# Fitting a nanobody to a Streptomyces carrier domain

A small, largely helical surface that mixes exposed hydrocarbon with polar and charged groups poses a chemical problem: a binder must cover the greasy parts while leaving the polar ones with partners. The target here, a carrier domain-containing protein from Streptomyces, presented such a surface to a nanobody of 113 residues. Every structure was computed, and every verdict on binding was derived from those models rather than measured.

Target sequence: MEDTAATASAPAERVRKVLFSVLGTSVDASRVGPDTDLWDAGMDSLLSVSLLVALEDEFDVEFPDELLTRETFSSVDRITAAVGTLVER

Starting nanobody: QVQLVESGGGLVQPGRSLRLSCAASGYTISGRWTAWYRQAPGKQRELVASIIDEGNIGYADSVKGRFTISRDNGKNTVYLQMNSLKPEDTAVYYCNVLPGRYWGQGTQVTVSS

A model of the two together, with the target as the first chain:
């Protein structure tokens, strides 16, 4: 039981950091809120692949097939919820 | 149990075309993320094209307008049609399904006169 506090810290902030590390300067971060539709904001299939890999690395998780959907990657909120279920175990 | 087999690479002159194939077994690619990557000598592997479905396809800027990704669900196969090939397209091309998990062995594409 060494470090349980780390799993409670700001997952949405970590998701945002990964997201913008992948997008780079292609999208204005100040215009992406928690429920902003990422597909409308300029994410495409190519960026979503890069984002998936980066999220799995950041959180040390594997997305199961049922979460690999366009809906899961439609907003920071949706990604954060999906990641939250995977890190909880 | 998942296997990916890339094919269709070769040596071609600039301006010519090649069609790469990635046949998947042990995994159904319909409706899933499938992508092509390439790695040139001395460079990092880069994502070239991806497809989720016909309404969601993406390309790297360096290949837009020249490369087309497509999928034949009946054959469980993803294709990369590469037109107007340039020497900078020289690389080993890999297909990938469930991004970050399953990779093929790669197929060499060399564009040289």
């Amino acid at each position: 039981m060494e470090d349980t506090a780390a799993t409670a810290s700001a997952p949405a902030e970590r998701v945002r950091k990964v997201l913008f590390s992948v997008l780079g300067t292609s999208v204005d971060a100040s215009r992406v809120g928690p429920d902003t539709d990422l597909w409308d904001a300029g994410m495409d299939s190519l960026l979503s692949v890069s984002l998936l890999v980066a999220l799995e690395d950041e959180f040390d998780v594997e997305f199961p097939d049922e979460l690999l959907t366009r809906e899961t990657f439609s907003s920071v909120d949706r990604i954060t919820a999906a990641v939250g279920t995977l890190v909880e175990r | 149990q998942v296997q990916l087999v890339e094919s269709g690479g070769g040596l071609v002159q600039p301006g010519r075309s090649l069609r790469l194939s990635c046949a998947a077994s042990g995994y159904t690619i319909s409706g899933r993320w499938t992508a092509w990557y390439r790695q040139a000598p001395g460079k990092q592997r880069e994502l070239v094209a991806s497809i989720i479905d016909e309404g969601n396809i993406g390309y790297a800027d360096s290949v837009k307008g020249r490369f087309t990704i497509s999928r034949d669900n009946g054959k469980n196969t993803v294709y990369l049609q590469m037109n107007s090939l340039k020497p900078e397209d020289t690389a080993v091309y890999y297909c990938n399904v469930l991004p970050g998990r399953y990779w093929g062995q790669g197929t060499q594409v060399t564009v040289s006169s």

Residues are numbered sequentially along each chain, not by an antibody scheme. Each candidate was made from the incumbent, the best design so far, and compared with it.

In the starting model, the binder's Trp33, in the first binding loop (CDR1), lay against target Ser48, Val49, Leu68 and Thr69. Its framework Leu47 covered target Leu46 and Val49. CDR2 gathered around target Ser45, while CDR3 reached the stretch from target Glu62 to Leu68.

## CDR3 and CDR2 along the target's helical face

Carrying Pro99→Gly in CDR3, the binder was predicted to bind about as well as the incumbent. Proline had rested on target Val49 and Leu52, whereas glycine found no steady partner. The binder's Leu98 also left target Asp65 and Leu68, while its Tyr27 gained a hydrogen bond to Asp65. Losses and gains may have cancelled, and proline stayed.

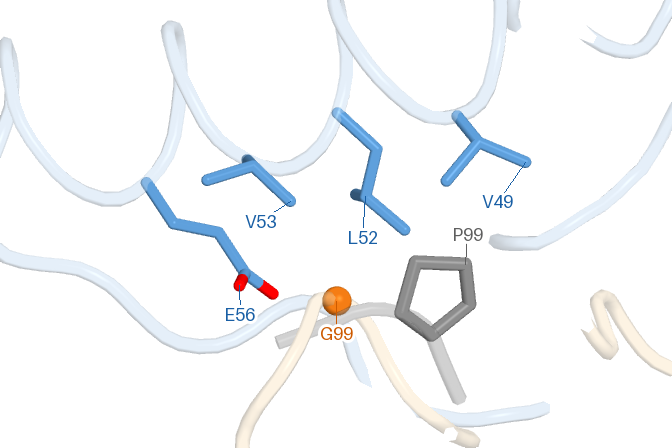
Pro99→Gly beside target Val49 and Leu52, with the old side chain gray, the new one orange and target residues blue. The close-ups each come from a single predicted structure, whose polar contacts are dashed; the text goes by what most predictions agree on, which may be fewer bonds.

Ser50→Val, in CDR2, was classed as neutral for predicted affinity. Serine had hydrogen-bonded to target Ser45 and to the backbone of Ser45 and Leu46. Valine, lacking a hydroxyl, instead packed against those residues and Val49. Nonpolar contact apparently compensated for the lost bonds, and the incumbent stood.

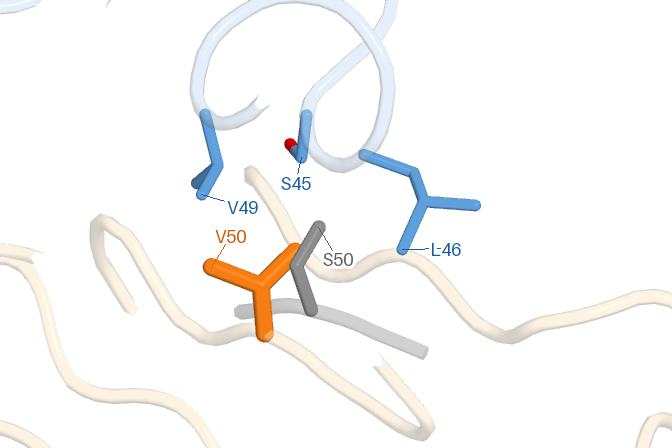
Ser50→Val near target Ser45, Leu46 and Val49.

With Asn56→Gln in CDR2 and Arg101→His in CDR3 introduced together, predicted affinity rose sharply. Asparagine had lain on target Trp39 and bonded to the Ser45 backbone. The longer glutamine reached target Arg70 and bonded to Ser45 through its own backbone. Arginine had contacted target Glu62 and the Phe63 backbone, whereas histidine only grazed Glu56. The binder's Trp33 also gained contact with target Leu52 and traded its hydrogen bond to Ser48 for one to the Leu68 backbone. Neither substitution could be credited alone, and both passed into the new incumbent.

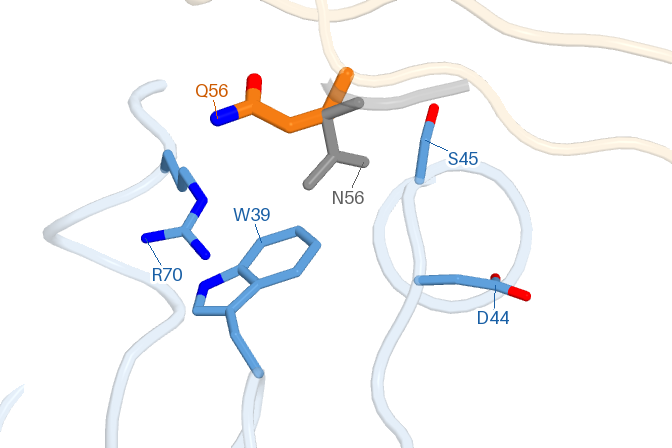
Asn56→Gln among target Trp39, Ser45 and Arg70.

Carrying Gly58→Arg in CDR2 and Pro99→Tyr in CDR3, the candidate was probably a far weaker binder than the incumbent. Gly58 had skimmed target Ser45 and Leu46, and Pro99 had by now settled against Pro64, Asp65 and Leu68. The nanobody docked differently, with arginine at target Asp35 and tyrosine against Arg16, Gly33, Pro34 and Val76. Either bulky side chain might have upset the original fit, and both were dropped.

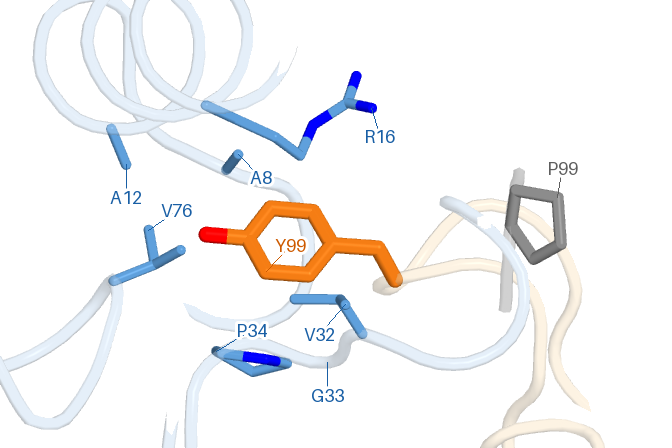
Pro99→Tyr near target Arg16, Gly33, Pro34 and Val76, with the old binder laid onto the new pose.

## CDR2 around target Ser45 and Arg70

Gly58→Asn was classed as strongly affinity-reducing in the prediction. Where glycine had made only slight contact, asparagine pressed against target Asp44, Ser45 and Leu46 and hydrogen-bonded to Ser45. However, the binder's Ile52 and Gln56 stopped packing on target Arg70, although Gln56 gained a bond to it, and its Asp53 left Thr69. Filling this space may have displaced the rest of the loop, so glycine was retained.

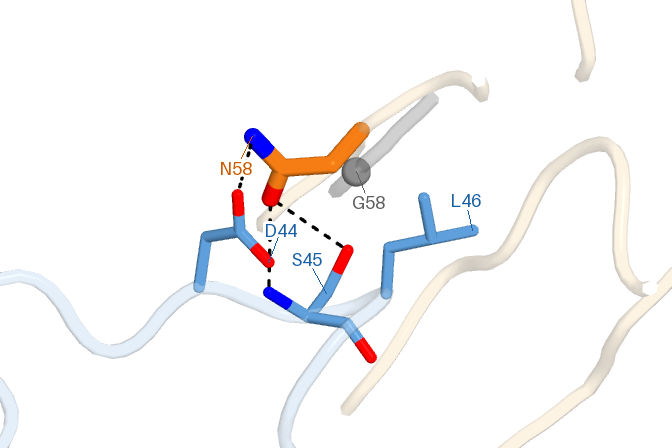
Gly58→Asn beside target Asp44, Ser45 and Leu46.

With Ser50→Asp and Gly58→Tyr introduced, predicted affinity fell steeply. Both original residues had faced target Ser45 and Leu46, but the candidate could not be placed reliably. A partly buried carboxylate or a ring in place of glycine could each have been costly. Neither was kept.

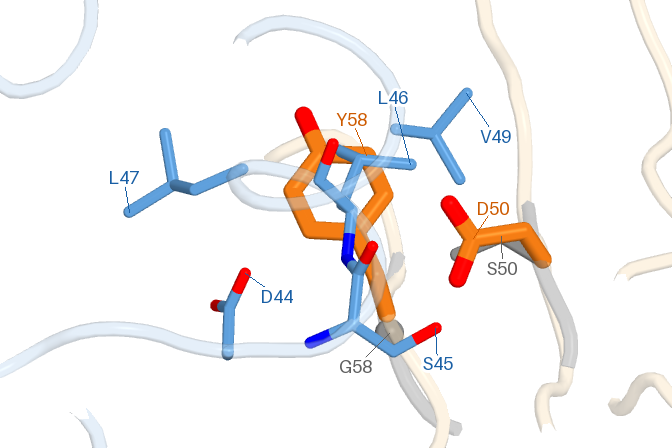
Ser50→Asp and Gly58→Tyr near target Asp44, Ser45 and Leu46, with the variant laid onto the earlier design's pose.

Carrying Ile57→Thr, the candidate was probably a stronger binder, and it became the incumbent. Both side chains merely brushed target Ser45, so direct contact did not explain the gain. The binder's Ile52 newly packed against Ser45 and its Asp53 against target Arg70, suggesting that the smaller, more polar residue let CDR2 settle better.

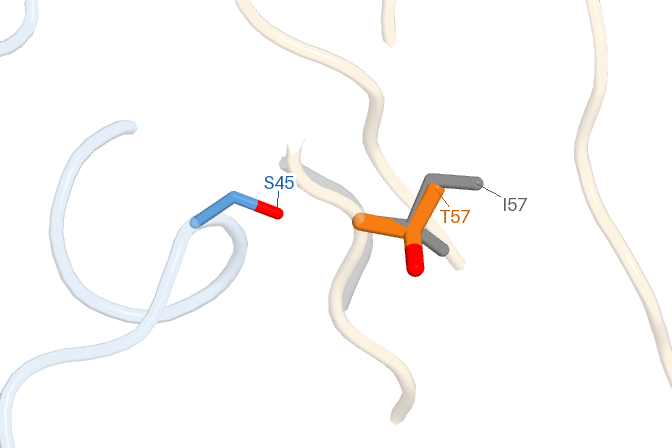
Ile57→Thr near target Ser45.

Glu54→Asp was classed as neutral for predicted affinity. Glutamate had lain against target Arg70, and the shorter aspartate formed a salt bridge with it. The binder's Gln56 also bonded to Arg70, while its Ile52 lost contact there. Either acid seemed to suit this positive neighbor, and glutamate stayed.

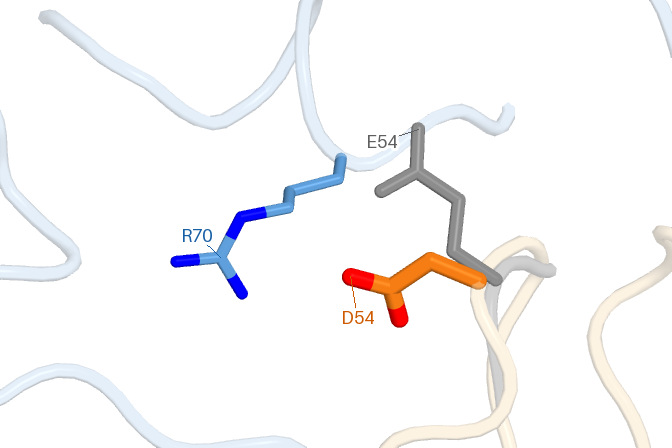
Glu54→Asp beside target Arg70.

With Gly58→His introduced, predicted affinity dropped sharply. Glycine's light contact with target Ser45 and Leu46 gave way to a model with no dependable binding arrangement. As with asparagine, the likely trouble was lack of room, and the substitution was discarded.

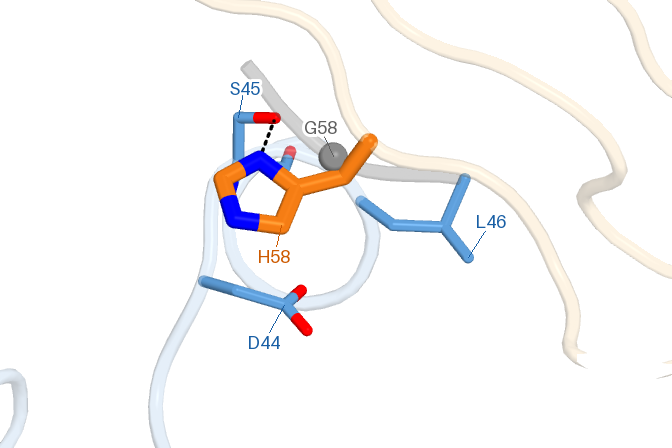
Gly58→His near target Asp44, Ser45 and Leu46.

Carrying Ser50→Thr, the binder was expected to match the incumbent, which stood. Threonine kept the hydroxyl's bonds to target Ser45 and the Ser45 and Leu46 backbone, and added packing against Ser45 and Val49. The extra methyl group evidently fitted but bought little.

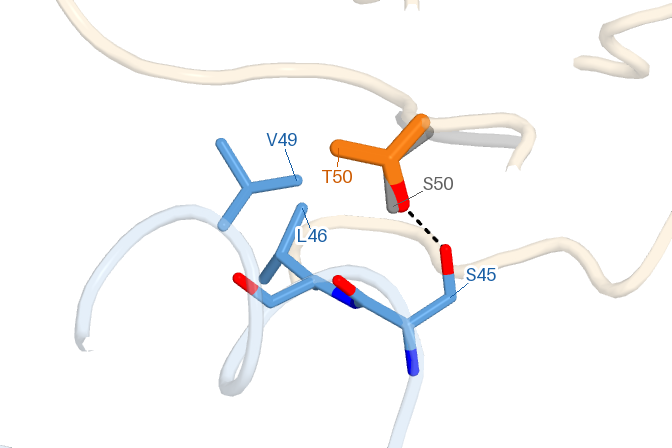
Ser50→Thr against target Ser45, Leu46 and Val49.

Ser50→His was classed as strongly affinity-reducing in the prediction and was set aside. Serine had nestled against target Ser45 and Leu46, but with histidine no credible complex emerged. Since valine had been tolerated without a hydroxyl, the ring's bulk was a likelier cause than lost hydrogen bonds.

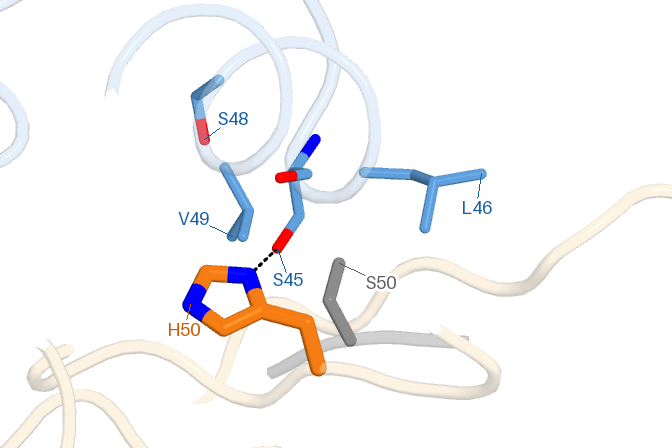
Ser50→His near target Ser45, Leu46, Ser48 and Val49.

With Tyr59→Val introduced in CDR2, predicted affinity held steady. Both residues only grazed target Leu46, although the binder's Asp53 slipped off target Arg70. The aromatic ring seemed to contribute little at this edge, and the incumbent was unchanged.

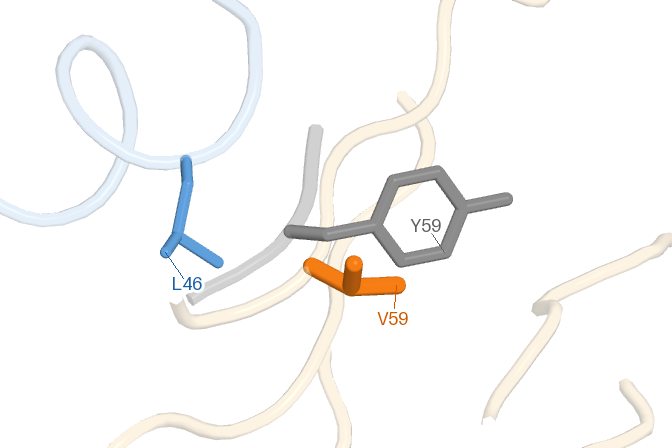
Tyr59→Val near target Leu46.

Carrying Ser50→Glu and Tyr59→Arg, the candidate was probably a far weaker binder and was not kept. Serine had bonded to target Ser45 and Leu46, and tyrosine had skirted Leu46, but the pair of substitutions left the docking uncertain. A long, charged side chain at the snug position 50 was the natural suspect, though arginine could not be cleared.

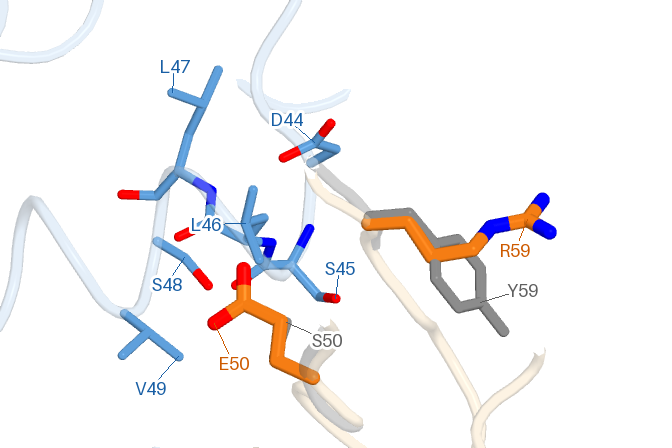
Ser50→Glu and Tyr59→Arg near target Ser45, Leu46 and Val49, with the variant laid onto the earlier design's pose.

## Contacts at target Asp65 and Ser45

Pro99→Gly, tried again on the current incumbent, was classed as affinity-enhancing in the prediction and was carried forward. Proline had packed against target Pro64, Asp65 and Leu68, whereas glycine only skimmed these and Phe63. The binder's Tyr27 and Arg32 gained contact with Asp65, perhaps because removing the ring let CDR1 approach. Tyr27 had also arrived there in the earlier, neutral attempt, but proline had then been covering target Val49 and Leu52. The substitution's value apparently depended on its surroundings.

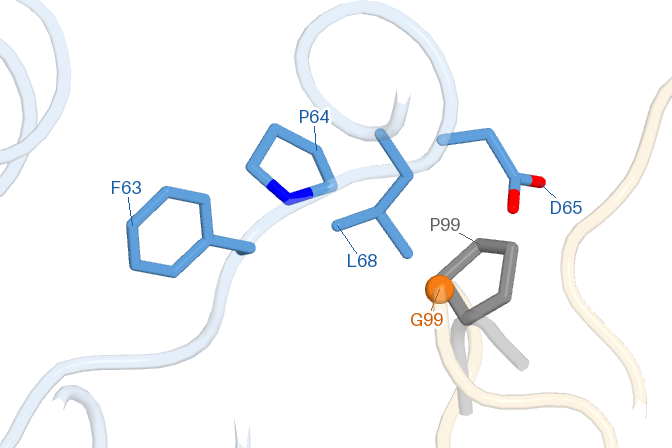
Pro99→Gly beside target Phe63, Pro64, Asp65 and Leu68.

With Ser50→Trp introduced, predicted affinity fell steeply, and serine was retained. Its bonds to target Ser45 and Leu46 gave way to a complex that could not be modelled convincingly. The indole was presumably too large for this space.

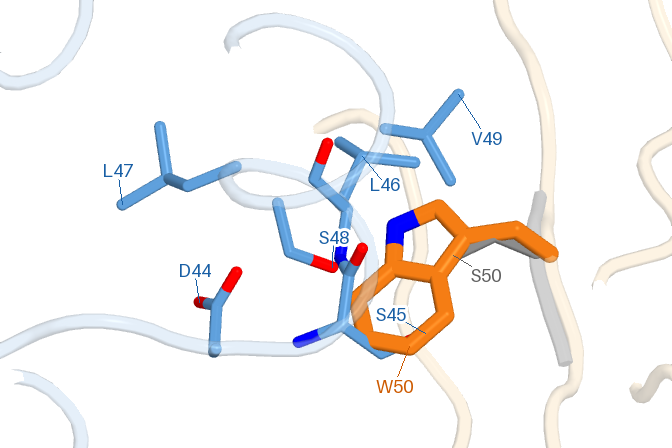
Ser50→Trp near target Ser45, Leu46 and Val49, with the variant laid onto the earlier design's pose.

Carrying Tyr27→Ser in CDR1, the binder was probably no different in affinity from the incumbent, which stood. Tyrosine had packed and hydrogen-bonded against target Asp65, while serine made no lasting contact. The binder's His101 also stopped packing on target Glu56. Tyr27 thus looked dispensable, and so was unlikely to explain the gain from Pro99→Gly by itself.

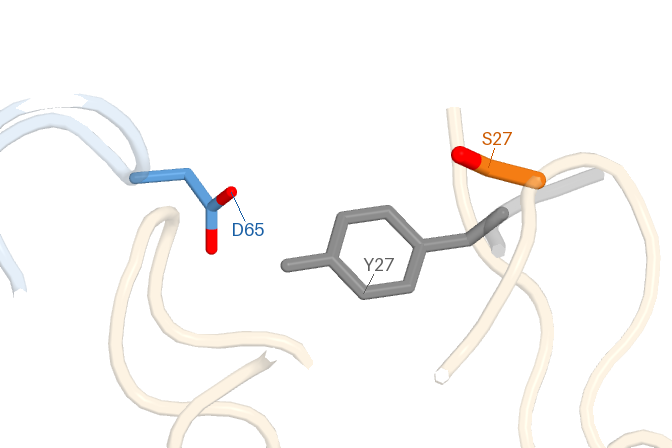
Tyr27→Ser near target Asp65.

## The interface as a whole

The best design combined Asn56→Gln, Ile57→Thr, Pro99→Gly and Arg101→His. It was predicted to bind far better than the starting nanobody, with a confidently modelled interface.

Final sequence: QVQLVESGGGLVQPGRSLRLSCAASGYTISGRWTAWYRQAPGKQRELVASIIDEGQTGYADSVKGRFTISRDNGKNTVYLQMNSLKPEDTAVYYCNVLGGHYWGQGTQVTVSS

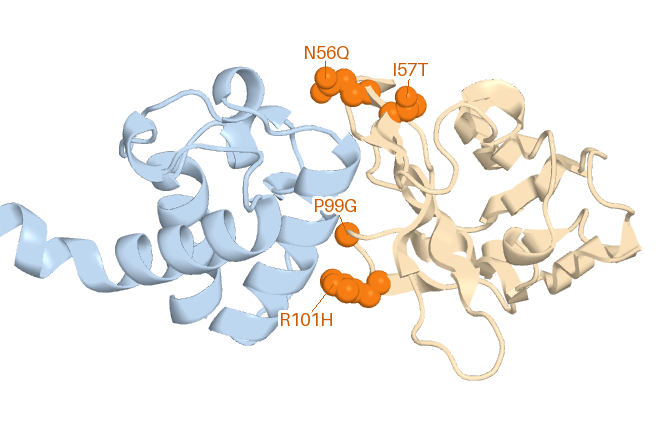
The final complex, with the target pale blue, the binder pale orange and side chains that differ from the start as orange spheres.

The predictions favored a nonpolar center, with the binder's Trp33, Leu47, Ile52 and Leu98 covering target Trp39, Leu46, Val49, Leu52, Leu68 and Phe73. Around it lay polar partners: the binder's Arg32 met target Asp65, its Asp53, Glu54 and Gln56 met Arg70, and its His101 met Glu56. Many of these positions were never varied, so their roles rested on modelled contacts alone.

The clearest preference was for compact residues facing target Ser45 and Leu46: serine, threonine or valine at binder position 50, and glycine at 58. The models also favored threonine at 57, Gln56 together with His101, and, in that setting, glycine at 99. They accepted either acid at 54 and smaller residues at 27 and 59. They argued against rings at 50, probably against acids there too, and against adding a side chain at 58, even one that made new hydrogen bonds.